# Shaping a minibinder for an ascorbate-specific EIIA protein

The starting design is a 70-residue minibinder, two helices joined by a loop, with no reliably predicted resting place on its target. That target is the ascorbate-specific PTS system EIIA component from Lactobacillaceae.

Target sequence: MLLDLLNKQTVQVSEGTGLDWKQAIELAAEPLINNKTIEDGYIKEMLNVVESEGPYINIGPQIALAHSRPAGNVHEIGLSILKTNHSISLVNDEHPINLWFVLAAVDNNSHLAVIKELMELLTDESAVTAMLNATSEVDILEVIAHEQELQK

Starting binder: GIRELEREIRRMEKELKKRFKDILDDMEESAGAGPGHFDLTKVFFKFRVFFKRFRVLFKKQRELRRLRAQ

Every structure and outcome here is a computed view of the interface, not a laboratory measurement. All mutations are in the binder, and each mutant is built from and compared with the current lead, initially the starting design.

## p.Phe47Trp and p.Arg55Val

Would enlarging an aromatic ring and removing a positive charge, both in the second helix, be a step backward?

No, the prediction is more like standing still. Neither version has a dependable pose, so contacts cannot explain why.

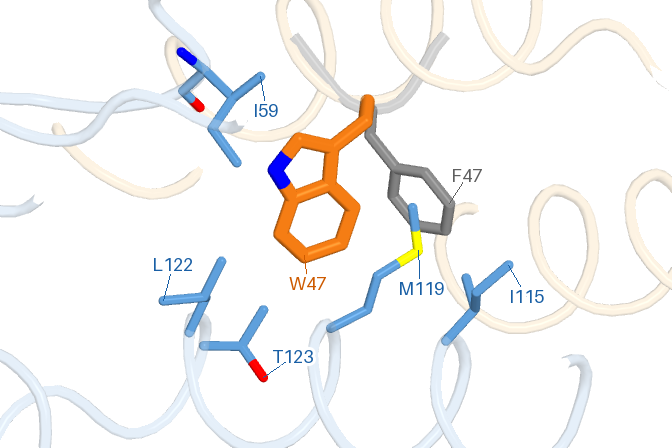
p.Phe47Trp, old side chain gray and new orange, with target residues including Ile59, Ile115 and Met119 in blue. The close-ups each come from a single predicted structure, whose polar contacts are dashed; the discussion ignores those that don't recur across predictions.

## p.Phe44Lys

Would lysine in place of this second-helix phenylalanine make the binder bind any differently?

Yes, more weakly in the model. Placement remains uncertain, but trading a ring for a charge may remove useful hydrophobic surface.

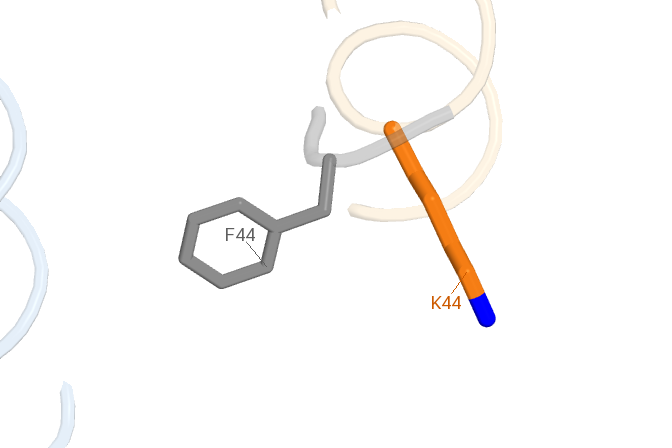
p.Phe44Lys, with the old binder laid onto the new pose and no target residue close enough to draw.

## p.Leu40Arg

Is arginine in place of this leucine, early in the second helix, expected to increase affinity?

No; a decrease is expected. With no trustworthy contacts to inspect, a preference for a nonpolar side chain here is only an inference.

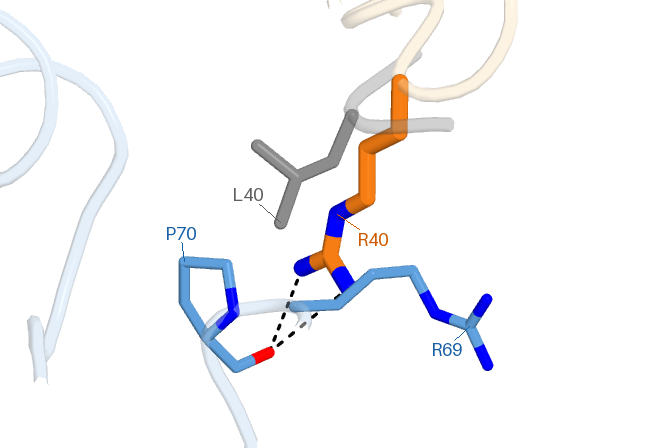
p.Leu40Arg with target Arg69 and Pro70, the old binder overlaid on the new pose.

## p.Phe38Asn and p.Arg65Asn

Would asparagines replacing the loop's phenylalanine and a late second-helix arginine set the binder back?

Yes, predicted binding worsens. The pose is unresolved, and the pair does not separate the loss of a ring from the loss of a charge.

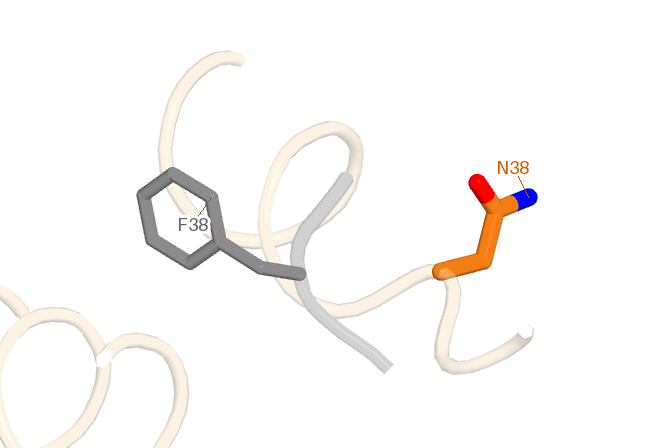
p.Phe38Asn, the old binder overlaid on the new pose, with no target residue in drawing range.

## p.Phe20Ile and p.Arg65His

Would a branched side chain at position 20 in the first helix, together with histidine at 65, alter binding?

No, modelled binding is essentially unchanged. Both substitutions seem tolerated, though in a binder that still lacks a settled position.

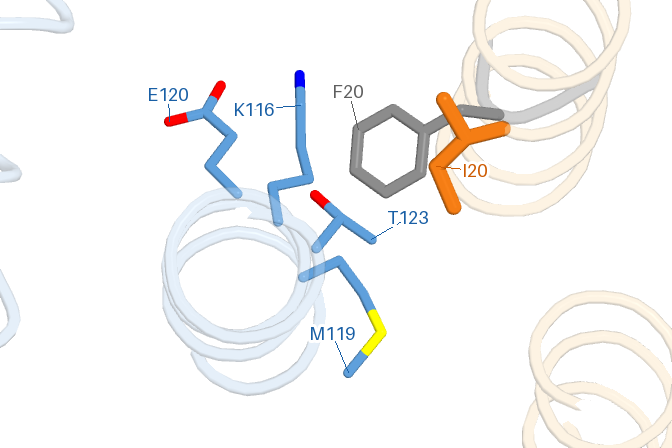
p.Phe20Ile with target Lys116, Met119, Glu120 and Thr123.

## p.Arg48Ile

Is swapping this second-helix arginine for isoleucine expected to raise affinity?

No; it is expected to fall. Isoleucine lacks arginine's reach, charge and side-chain hydrogen bonding, any of which might matter, but no reliable pose shows which.

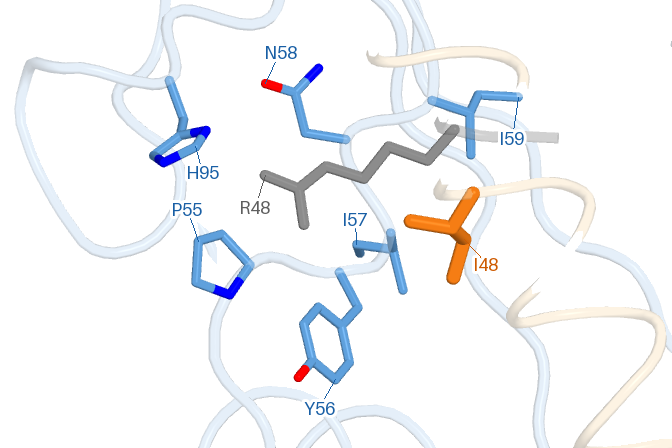
p.Arg48Ile with target residues including Tyr56, Asn58 and Ile59.

## p.Phe20His

Would a smaller, more polar ring at first-helix position 20 be a step backward?

No, the design holds its ground in the prediction. Contacts remain unknown, but as with isoleucine, phenylalanine appears replaceable at this stage.

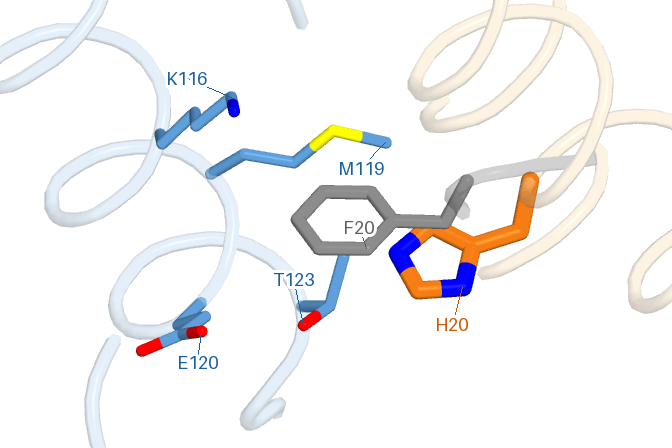
p.Phe20His with target Lys116, Met119, Glu120 and Thr123.

## p.Phe38Gln

Would replacing only the loop's phenylalanine, this time with glutamine, change binding?

Yes, it is predicted to weaken. The pose stays uncertain, but both mutants with a polar amide here fare worse, suggesting that the hydrophobic ring is useful.

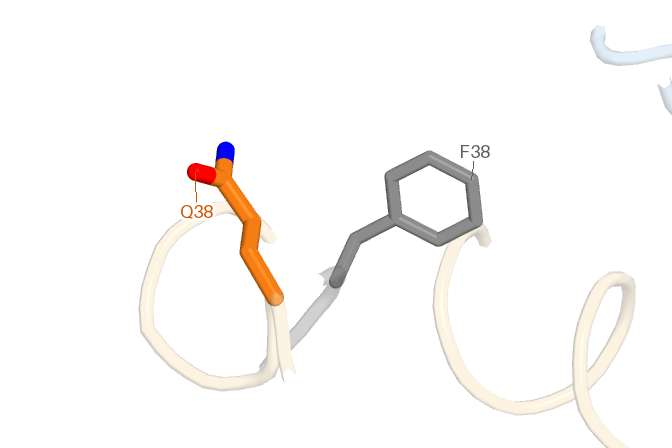
p.Phe38Gln, the old binder overlaid on the new pose, with no target residue near enough to show.

## p.Leu40Met

Is methionine in place of the second helix's Leu40 expected to increase affinity?

No; no change is expected, and no clear pose emerges. Tolerating methionine but not arginine fits a position that prefers nonpolar side chains. The starting design remains the current lead.

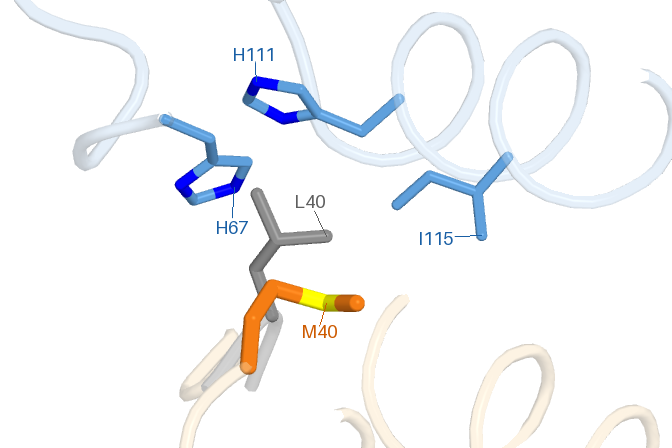
p.Leu40Met with target His67, His111 and Ile115.

## p.Thr41Phe

Would replacing a small, polar second-helix threonine, whose contacts are unknown, with phenylalanine be a step backward?

No, it is a predicted step forward, and this mutant becomes the current lead. The binder now takes a credible pose, with Phe41 against target Arg69. A broad ring can lie along an arginine side chain, which may help anchor the helix.

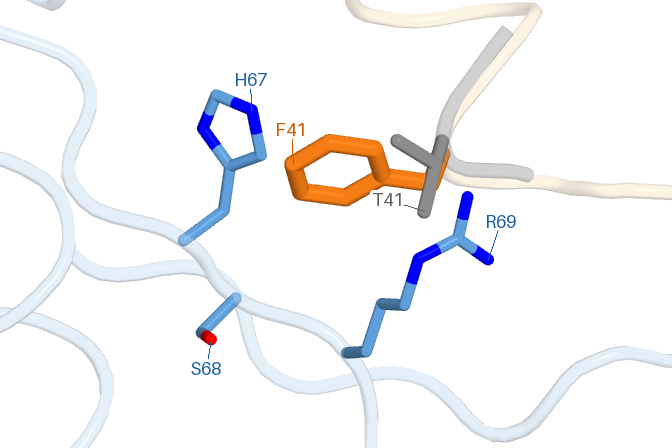
p.Thr41Phe with target His67, Ser68 and Arg69, the old binder overlaid on the new pose.

## p.Phe47Gln and p.Phe58Leu

In the binder's second helix, Phe47 rests on target Met119, while Phe58 meets target Pro61, Thr123, Asp124, Glu125 and Val128. Would glutamine and leucine in their places change binding?

Yes, modelled binding is far weaker, and the defined pose is lost. Polar glutamine may be a poor partner for methionine, but neither mutation is tested alone.

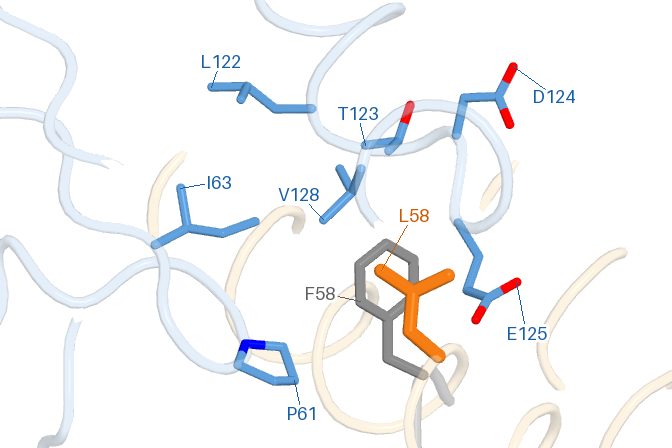
p.Phe58Leu laid onto the earlier design's pose, with target residues including Pro61, Thr123 and Glu125.

## p.Phe58Gln

Is glutamine expected to increase affinity when it replaces that same Phe58, lying against target Pro61, Thr123, Asp124, Glu125 and Val128?

Yes, an increase is expected, and the mutation is kept. Gln58 lies against target Glu125, and binder Arg48 gains a hydrogen bond to the backbone of target Tyr56. Binder Leu40 leaves target Ile115, and binder Arg55 leaves target Ile59 and Gly60. An amide probably suits this partly acidic patch better than a hydrophobic group, letting the binder resettle.

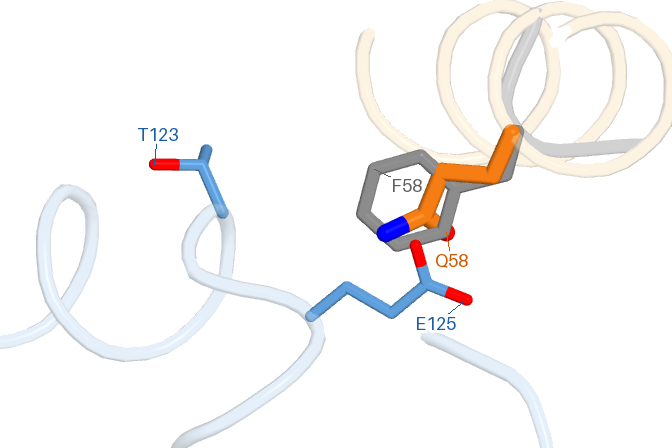
p.Phe58Gln with target Thr123 and Glu125, the old binder overlaid on the new pose.

## p.Phe20Lys and p.Phe47Trp

Binder Phe20 touches target Met119, Glu120 and Thr123, and binder Phe47 shares that methionine. Would lysine at 20 and tryptophan at 47 make a difference to binding?

Yes, it is predicted to weaken. Lys20 keeps target Met119, forms a salt bridge with Glu120 and hydrogen-bonds to Thr123, while Trp47 reaches target Leu65, Ile115, Leu118 and Met119. Binder Ile23 and Leu24 also meet that methionine, and binder Glu28 pairs with target Lys116.

However, binder Phe41 loses target Tyr56 and His67, and binder Phe44 loses target Ile115. Disturbing that aromatic packing may outweigh the gains, though neither mutation can be blamed alone.

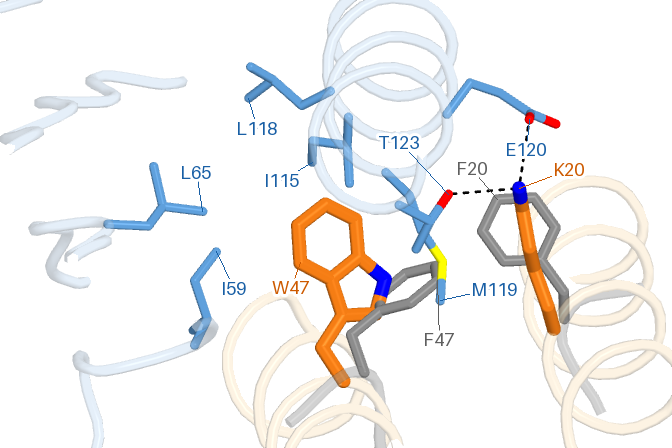
p.Phe47Trp and p.Phe20Lys with target residues including Leu65, Ile115, Met119 and Glu120.

## p.Phe41Pro

In the current lead, Phe41 nestles among target Val49, Tyr56, His67, Ser68 and Arg69. Would proline here be a step backward?

Yes, predicted binding worsens greatly, and the binder can no longer be placed reliably. Proline removes the aromatic surface and constrains the backbone, so lost packing and a distorted start to the helix are both plausible causes.

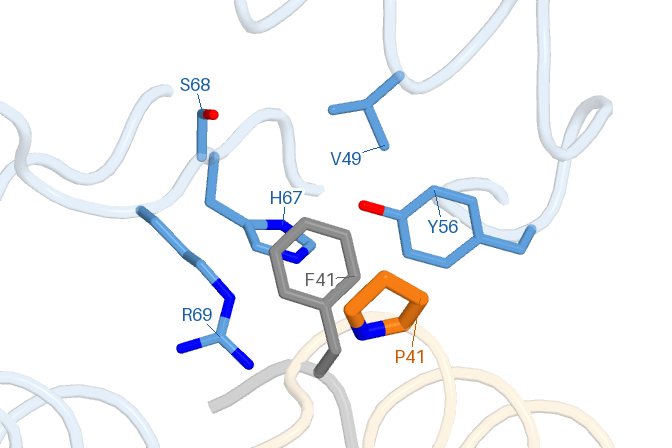
p.Phe41Pro with target Val49, Tyr56, His67, Ser68 and Arg69.

## p.Leu24Val and p.Phe54Leu

The binder's first-helix Leu24 touches target Lys116, and its second-helix Phe54 touches target Thr123. Is trimming both expected to increase affinity?

Yes, a gain is expected, and both mutations join the current lead. Val24 and Leu54 keep the same partners, so the contacts do not explain the result. Smaller hydrophobic groups may simply fit more comfortably.

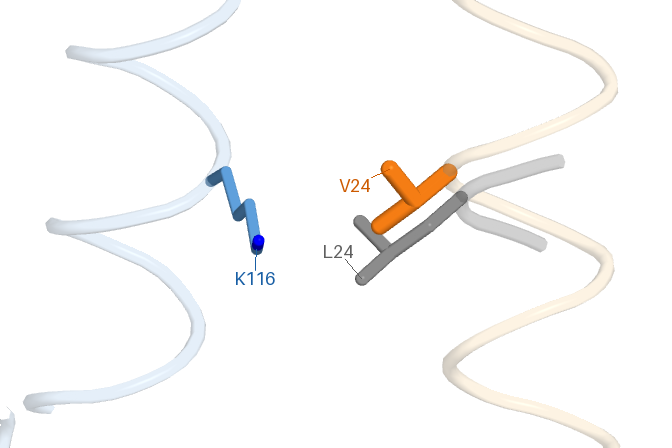
p.Leu24Val with target Lys116.

## p.Gly32Ala and p.Arg55Ala

The binder's first-helix Gly32 has no consistent target contact, while its second-helix Arg55 leans on target Pro61. Would alanine at both positions change binding?

Yes, it is modelled as stronger, and both mutations carry forward. Ala32 still has no steady partner, and Ala55 only grazes Pro61. Binder Arg65 gains a salt bridge with target Glu125, while binder Phe38 loses contact with target Asp107. Alanine may steady the first helix better than glycine, or relieve crowding at 55; the two effects are not separated.

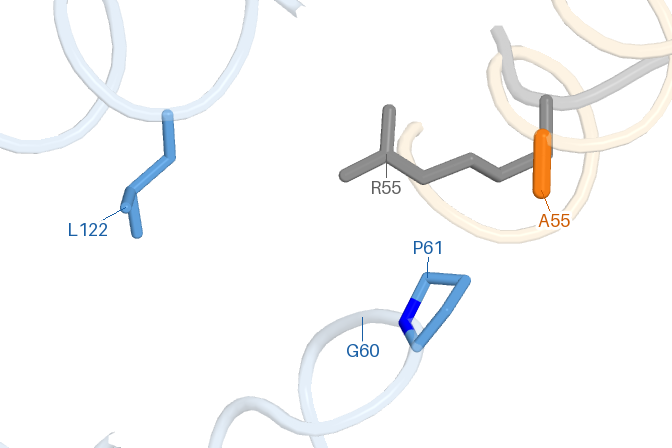
p.Arg55Ala with target Gly60, Pro61 and Leu122.

## p.Phe44Met

Binder Phe44 sits against target Leu65, His67, Leu103 and Ile115. Would methionine here set the design back?

No, predicted binding stays about level, and the current lead is retained. Met44 touches target His67 and Met119. Given the earlier loss with lysine, hydrophobic character may matter more here than the ring itself.

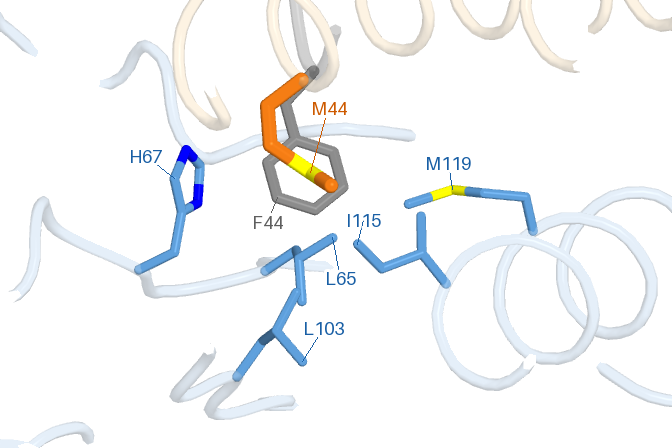
p.Phe44Met with target Leu65, His67, Leu103, Ile115 and Met119.

## p.Arg19Met and p.His37Ala

Neither Arg19 in the binder's first helix nor His37 in its loop holds a lasting target contact. Are methionine and alanine in their places expected to increase affinity?

No; no change is expected, and neither is kept. The replacements also lack steady partners, which probably explains their small influence.

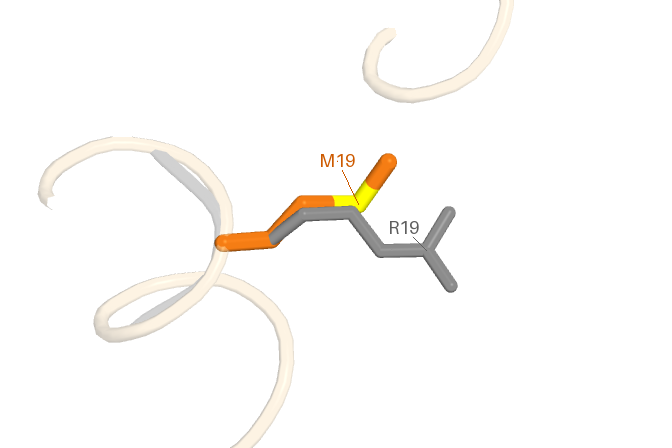
p.Arg19Met, with no target residue close enough to draw.

## What this target wants from a binder

The best design carries p.Leu24Val, p.Gly32Ala, p.Thr41Phe, p.Phe54Leu, p.Arg55Ala and p.Phe58Gln. It ranks far above the start, with a confidently predicted interface.

Its sequence: GIRELEREIRRMEKELKKRFKDIVDDMEESAAAGPGHFDLFKVFFKFRVFFKRLAVLQKKQRELRRLRAQ

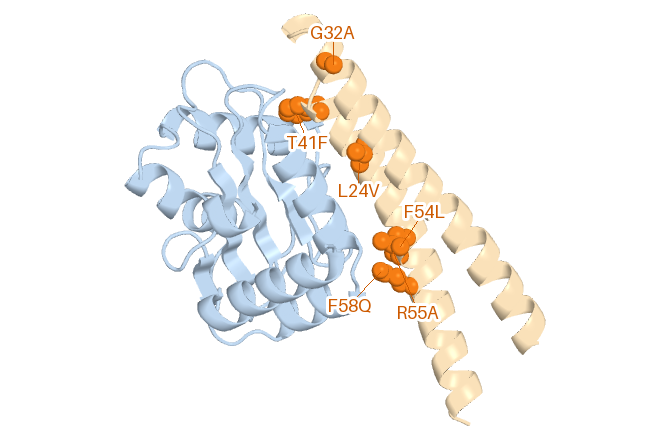
The whole final complex, target pale blue and binder pale orange, with side chains that differ from the start as orange spheres.

The predictions favor a hydrophobic face on the binder's second helix. Position 41 wants an aromatic ring against target Val49, Tyr56 and the His67 to Arg69 loop. Positions 40 and 44, beside target His67, want nonpolar side chains and tolerate methionine. Binder Phe47, Phe50, Phe51 and Leu54 together cover target Ile59, Met119, Leu122 and Thr123, although positions 50 and 51 are untested.

Binder Phe20, Val24, Met27 and Ala31 line the target's helical surface from Leu112 to Thr123, and the binder loop's Phe38 also meets Leu112. Polar residues complete the site: binder Arg48 and Gln58 hydrogen-bond to the backbones of target Tyr56 and Thr123, respectively. Binder Asp39 pairs with target Arg69, and binder Arg62 and Arg65 with target Glu125.

The predictions also favor modest side chains at 24, 54 and 55 and alanine at 32, judged only in pairs. They argue against positive charge at 40 or 44, proline at 41, amides at 38, isoleucine at 48, and extra contacts gained at the expense of the packing around Phe41 and Phe44.